The target is a bacterial DUF1428 domain-containing protein.

Target sequence: MATYVDGFLTPVPKKNVEKYREIAAAAGKIWMKHGALEFVECMADDVKKGKWTSFPQAVQQKAGETVFFSYIVYKSRAHRDRVLAKVMADPYMVAHEGDPMPFDGKRMMWGGFAPILKLTAKKSKKATKAKKKK

Starting minibinder sequence: ETVVKRLLRLAREMFNANKDLVAEGKMTKEEAKEEFYKEARKRFPDADIKKYSWEIEHFLDMLLSTVN

Backbone model:
Amino acid sequence: MATYVDGFLTPVPKKNVEKYREIAAAAGKIWMKHGALEFVECMADDVKKGKWTSFPQAVQQKAGETVFFSYIVYKSRAHRDRVLAKVMADPYMVAHEGDPMPFDGKRMMWGGFAPILKLTAKKSKKATKAKKKK
Amino acid sequence: ETVVKRLLRLAREMFNANKDLVAEGKMTKEEAKEEFYKEARKRFPDADIKKYSWEIEHFLDMLLSTVN
């Protein structure tokens, strides 16, 4: 089954990670409310600066910052367009547009990606038993 | 209310007014952005719009990405 993904790279001052998480959690609830399949924020854990390129270089990471790799999964490109339109029009999002962010937005990047290959691991027996009990 | 919040509200208003024309191909996304900047300069002649250009561009790009 084809899906669609919005991807983000964001450099965030380490001192601001808790505030970033709060903002991302609130925004993520709005995406999920309007039908996104997944909303995930990943903080760099084992990410290194490369000789030619790397995630830190892509976002011009400064001293005292970390990098977030974030993604939102949708059913299709058309579904993503509908969800994003609803999110952008949501009263919560409208009320908070223009609020200061705990990171330098000039160095954030984002875009949509169409999966061209998707392989899924087998479901566990524990998850299968839970479905049967319902 | 901050200048950036007023600018983003104008961007949303103009997007909503123009989105059908963009979807129908009667106006390009670039034209929709230029119409915003024309109106922003007119309504906010004393604002340093260049100071907020990164936030405005991200916002407009996200809005316009919902069309087509």

Every structure and every effect on binding described here comes from computation rather than experiment.

The first design makes the swap H58T in the binder's third helix, and predicted binding is essentially unchanged. The histidine forms a hydrogen bond to the backbone of target G105, whereas the shorter threonine only grazes target W110. Binder W54 now bonds to the G105 backbone instead, while binder K5 loses its bond to the backbone of target E97 and binder M62 loses contact with target L84. The histidine's hydrogen bond appears to be replaceable. The starting sequence remains the incumbent, the best design so far and the one to which the next swap is applied.

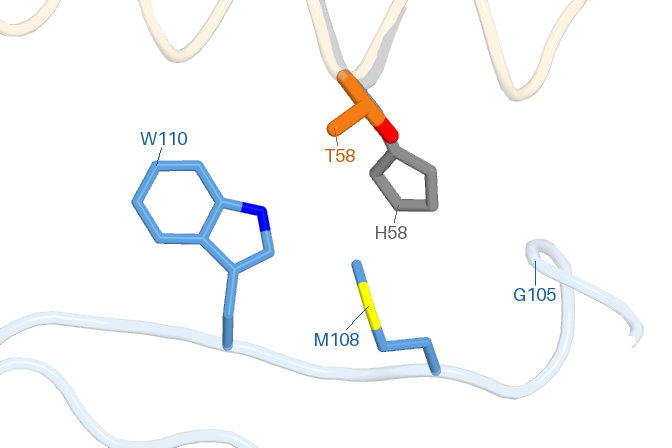
Binder swap H58T, with the old side chain in gray, the new one in orange, and target G105, M108 and W110 in blue. These views use one predicted model apiece and draw its polar contacts as dashes; some don't hold up in repeat predictions, and the text doesn't count them.

With E35D, in the binder's second helix, computed binding stays level. The swap shortens an acidic side chain while keeping its charge, and neither version makes lasting contact with the target. The incumbent keeps E35.

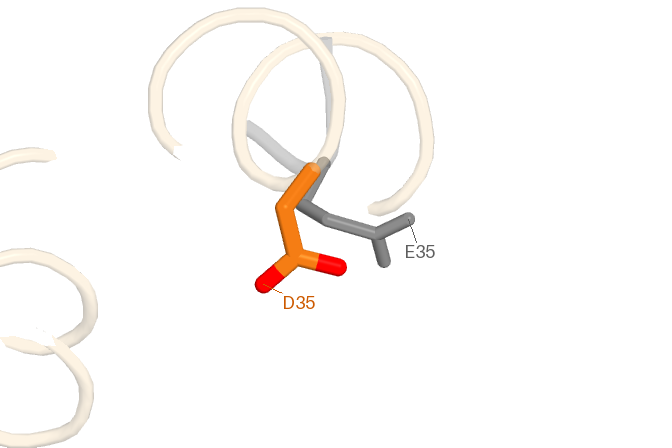
Binder swap E35D, with no target residue near enough to be drawn.

Back in the third helix, H58F is predicted to stabilize the complex. Phenylalanine gives up the hydrogen bond to target G105 and rests against target M108 and W110. Binder W54 again takes over the G105 bond and also meets target F103, while binder M62 trades target L84 for W31. The bond passed to W54 with threonine too, to no net benefit, so the likelier source of the gain is the new nonpolar packing. A phenyl ring suits methionine and tryptophan neighbors and is easier to remove from water than histidine. This design becomes the incumbent.

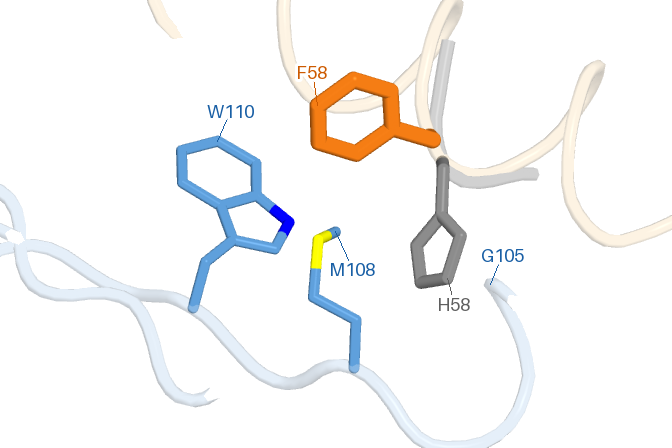
Binder swap H58F beside target G105, M108 and W110.

The next design combines V4T/W54H, and predicted binding is weaker. In the binder's first helix, threonine brushes target G98 just as valine does. In the third, W54 had spread across target M101, F103, G105, K106 and M108 and bonded to the G105 backbone. Histidine lies against target K106 and W110 and bonds to the backbone of M108. A relocated hydrogen bond probably cannot make up for the surface that the larger ring covered, although V4T may share the blame. Neither swap is kept.

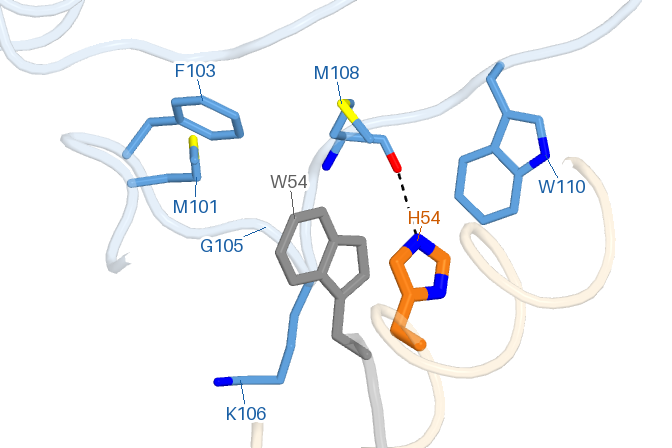
Binder swap W54H with target M101, F103, G105, K106, M108 and W110.

Computed binding goes down sharply with D61V/T66W, both in the third helix. Binder position 61 only skims target W110 before and after. Binder T66 sits against the helical target residues L84 and A85; tryptophan keeps those neighbors and adds target D81 and M88, and binder M62 regains L84. A longer list of contacts evidently need not mean a better fit. The large ring may crowd the target helix, or losing the binder's aspartate may be costly, but the pair cannot separate these possibilities. Both swaps are dropped.

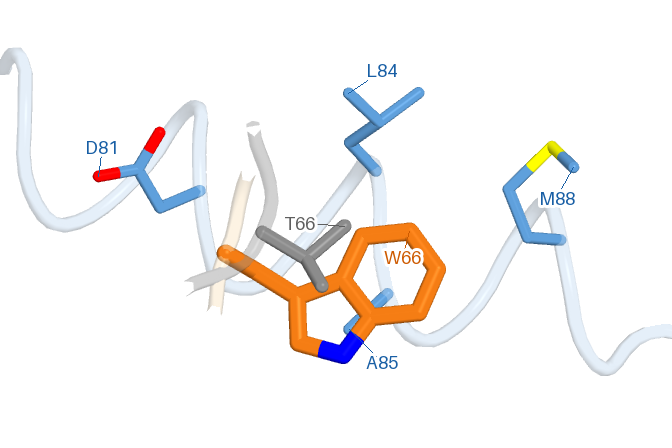
Binder swap T66W alongside target D81, L84, A85 and M88.

The swap F59K, also in the third helix, gives stronger predicted binding. Phenylalanine lies against target M88 and E97. Lysine preserves both contacts and adds a salt bridge to E97, which suggests that a hydrocarbon stem with a positive tip matches this partly greasy, partly acidic spot better than a ring does. Other changes may contribute: binder R12 gains contact with target V94 while losing its bond to the M88 backbone, and the backbone of binder S65 now bonds to target R80. F59K joins H58F in the incumbent.

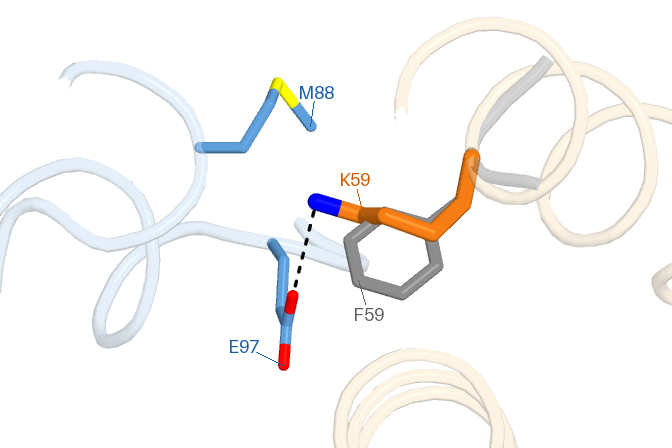
Binder swap F59K with target M88 and E97.

In the first helix, L8F is predicted to destabilize the complex. Leucine rests against target E97, and phenylalanine extends that contact to G98. Meanwhile binder K59 loses its packing against E97 and forms a hydrogen bond to the backbone of target M88. One reading is that the bulkier ring disturbs the arrangement of side chains around E97. The incumbent retains L8.

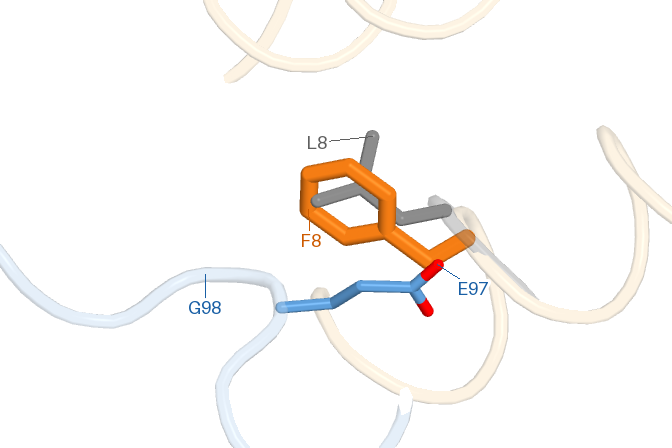
Binder swap L8F next to target E97 and G98.

For L8V/F58L, predicted binding is much weaker. Binder V8 still touches target E97, and binder L58 touches target M108 and W110, where the current incumbent's F58 holds only M108. The contacts therefore do not explain the drop. Both swaps shrink a side chain and could loosen the fit, and valine is less suited to a helix than leucine, but neither can be singled out. The incumbent stands.

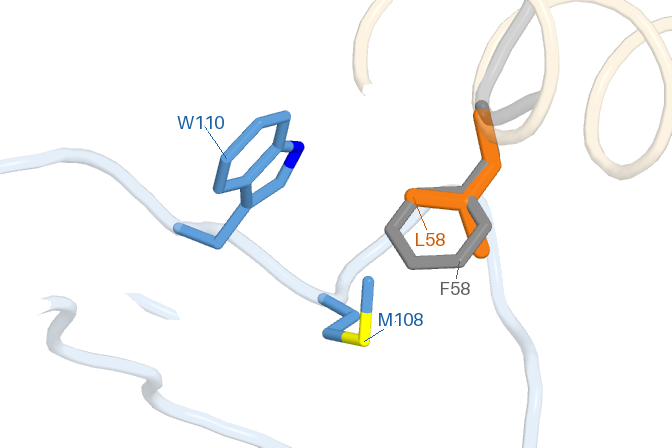
Binder swap F58L with target M108 and W110.

The pair F58W/L63M leaves computed binding about where it was. Beyond M108, the tryptophan reaches target F8, W31, M88 and W110, while methionine at binder position 63 meets M88 as leucine did. New hydrogen bonds join binder E55 to the backbone of target G98 and binder D61 to target W110. The backbone of binder S65 switches from target R80 to R77, and binder M62 loses target W31. The site seems able to house a larger ring, perhaps partly at M62's expense, though the two swaps could also offset each other. Neither is carried forward.

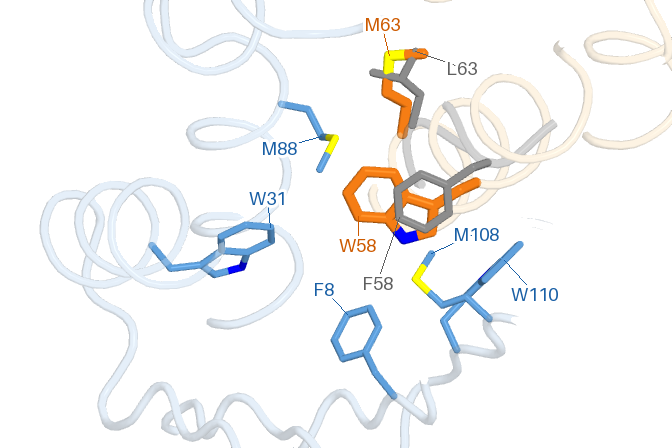
Binder swaps F58W/L63M among target F8, W31, M88, M108 and W110.

When L63Y is made alone, computed binding goes down. Tyrosine contacts target M88 just as leucine does, but the salt bridge between binder K59 and target E97 disappears. Position 63 lies one helical turn from K59, so the larger, stiffer side chain may push the lysine away from its partner. L63 stays in the incumbent.

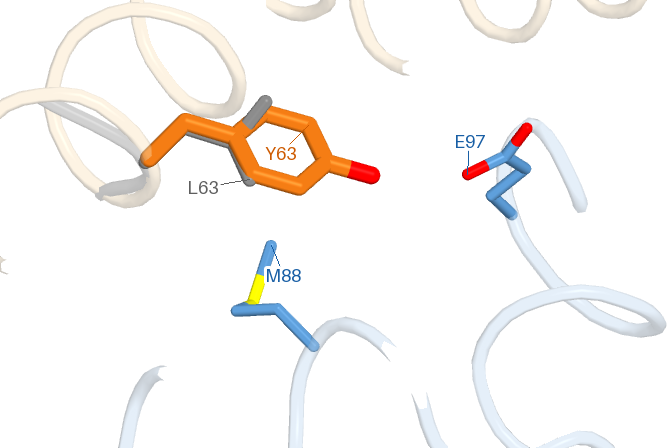
Binder swap L63Y near target M88 and E97.

The design M62N/S65E is predicted to destabilize the complex severely. Binder M62 spans target W31, M88 and W110, and of these the short, polar asparagine keeps only M88. At binder position 65, a backbone hydrogen bond to target R80 gives way to salt bridges with R77 and R80, but the glutamate also comes close to the negative charge of target D81. Binder K5 loses a bond to the backbone of target A95 as well. Lost hydrophobic packing and charge repulsion are both plausible causes, and the new salt bridges do not rescue the pair, which is discarded.

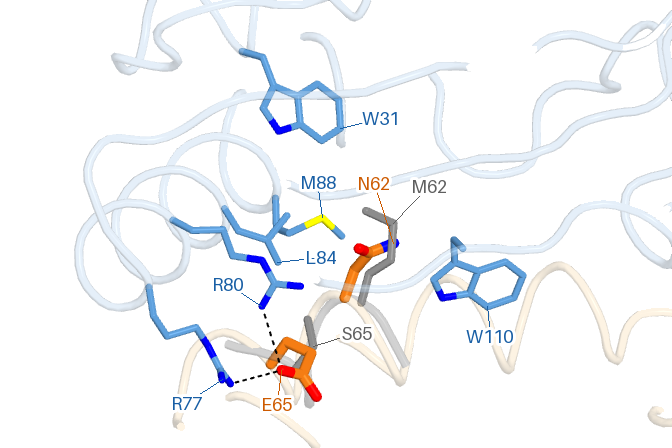
Binder swaps M62N/S65E with target W31, R77, R80, L84, M88 and W110.

With S53Y in the third helix, there is no appreciable change in predicted binding. Serine makes glancing contact with target K106, and tyrosine finds no stable partner despite its size. Binder K5 again loses its bond to target A95, which suggests that this bond counts for little. The incumbent is unchanged.

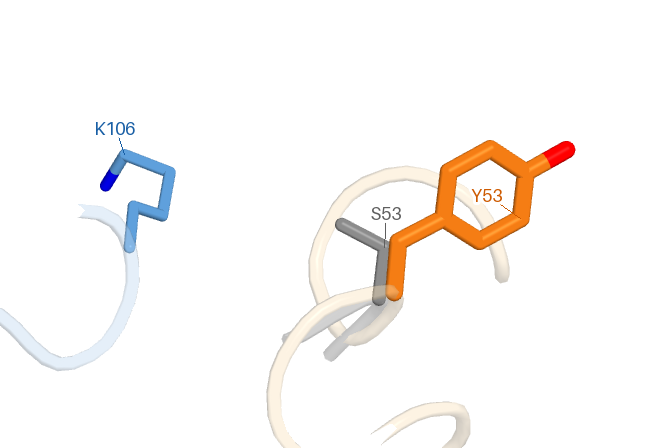
Binder swap S53Y beside target K106.

The first-helix swap V4A makes predicted binding weaker. In the current incumbent, valine sits against target G98, which alanine hardly reaches. Glycine leaves the target's backbone exposed, and valine's extra methyl groups probably help to cover it. V4 is retained.

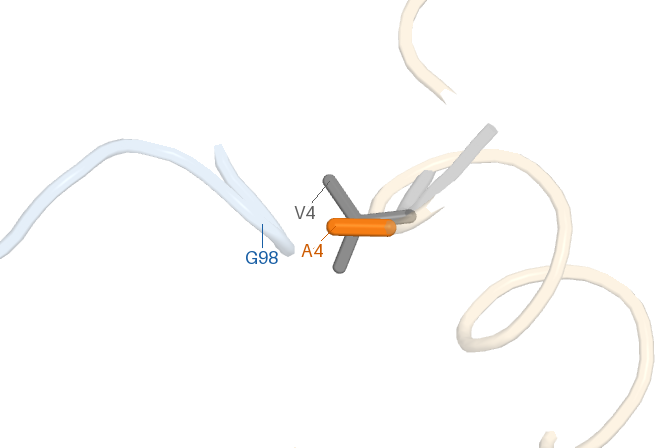
Binder swap V4A with target G98.

Computed binding goes up with N16A/D46P. Neither position, in the binder's first and third helices respectively, has a persistent target contact before or after. The visible difference is that binder R12 gains packing against target E97. Alanine favors helices and proline restricts the backbone, so the swaps may act indirectly through the binder's shape, but this is conjecture and the credit cannot be divided. Both enter the incumbent.

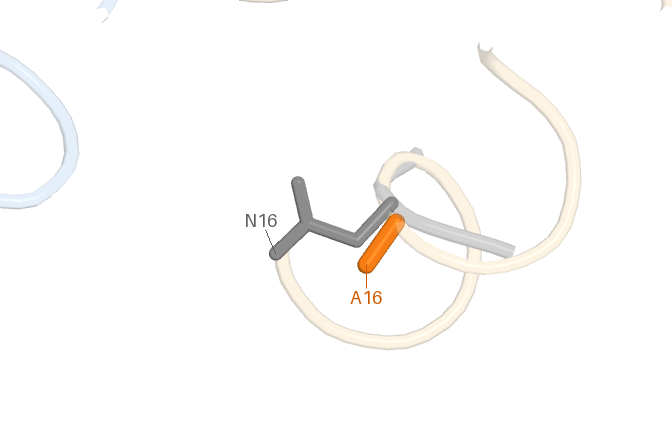
Binder swap N16A, with no target residue close enough to appear.

Farther along the first helix, A23K has a neutral effect on computed binding. Neither alanine nor lysine engages the target steadily, so the added positive charge has no evident partner there. The swap is not adopted.

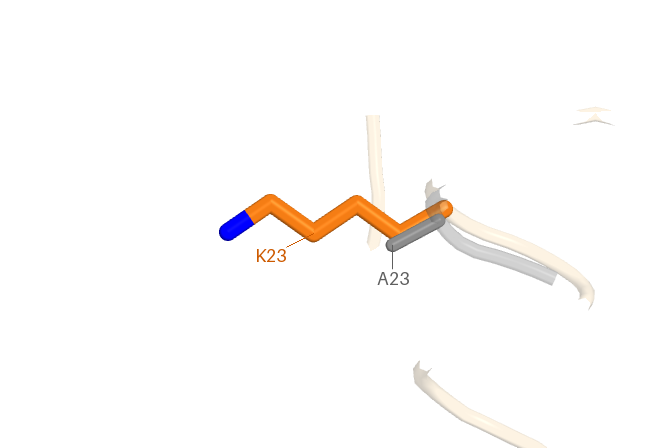
Binder swap A23K, with no target residue within drawing range.

Predicted binding holds steady with K5Q. The binder's lysine bonds to the backbones of target A95 and E97 and forms a salt bridge with D99, whereas glutamine merely brushes A95 and E97. These polar interactions may do little more than repay the cost of taking a flexible, charged side chain away from water. The incumbent keeps K5.

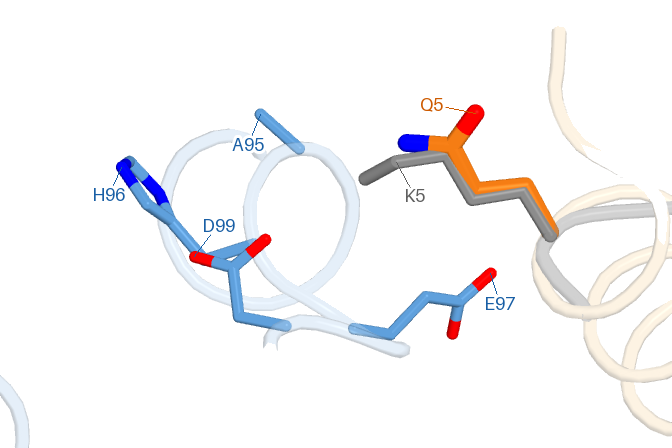
Binder swap K5Q with target A95, H96, E97 and D99.

The swap W54K is predicted to destabilize the complex greatly. Tryptophan covers target M101, G105 and K106 and bonds to the G105 backbone. Lysine retains only the contact with K106, itself positively charged, and binder R12 loses its packing against target E97. Together with the histidine design, this single swap suggests that the site needs the broad surface of an indole ring, perhaps along with its hydrogen bond. W54 is kept.

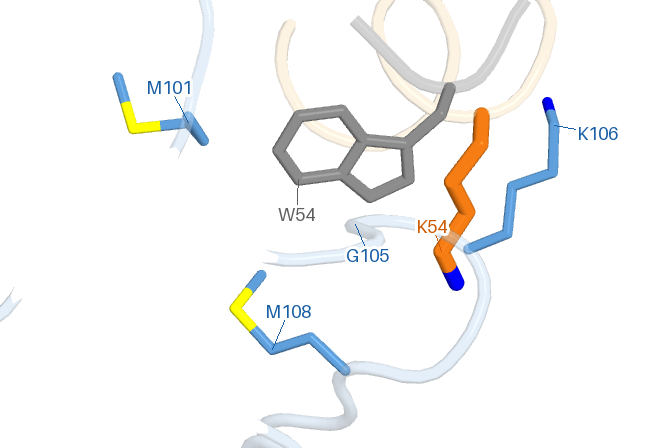
Binder swap W54K with target M101, G105, K106 and M108.

The best design overall carries N16A/D46P/H58F/F59K. Its predicted binding is much stronger than that of the starting design, and its interface is modelled with confidence.

Final sequence: ETVVKRLLRLAREMFAANKDLVAEGKMTKEEAKEEFYKEARKRFPPADIKKYSWEIEFKLDMLLSTVN

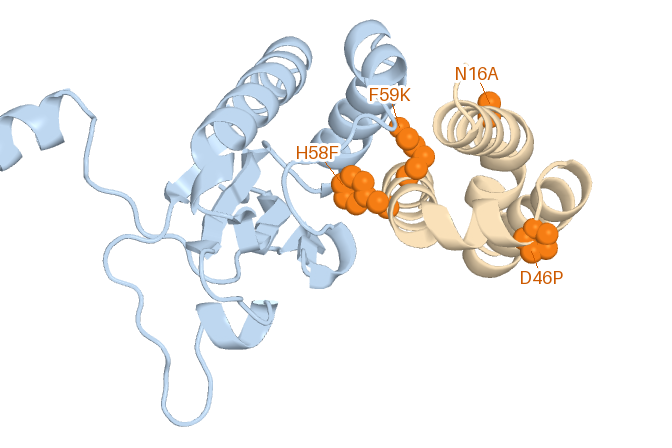
The whole final complex, with the target in pale blue, the binder in pale orange, and the side chains that differ from the start as orange spheres.

Against this target, the predictions favor a binder whose third helix presents a largely hydrophobic face. They favor tryptophan at position 54, covering target M101, G105 and K106, and a hydrophobic aromatic ring at 58, against target M108 and W110, where phenylalanine is sufficient. Lysine at 59 suits the junction of target M88 and E97, with leucine beside it at 63. Methionine at 62, reaching target W31, L84, M88 and W110, and a compact threonine at 66 also appear worth keeping, though that evidence comes from paired swaps.

In the binder's first helix, the predictions favor medium-sized aliphatic side chains, V4 against target G98 and L8 against target E97. Binder R12 also forms a salt bridge with E97, but is never itself varied. Binder A16 and P46 help as a pair from outside the interface, while the polar contacts of K5 appear dispensable.

The predictions argue against shrinking binder position 4, replacing W54 with a smaller polar or charged residue, and putting aromatic bulk at 8 or 63, where it seems to disturb the pairing of binder K59 with target E97. With less certainty about the individual swaps, they also disfavor L8V/F58L, D61V/T66W and M62N/S65E, even though each of these pairs makes new contacts.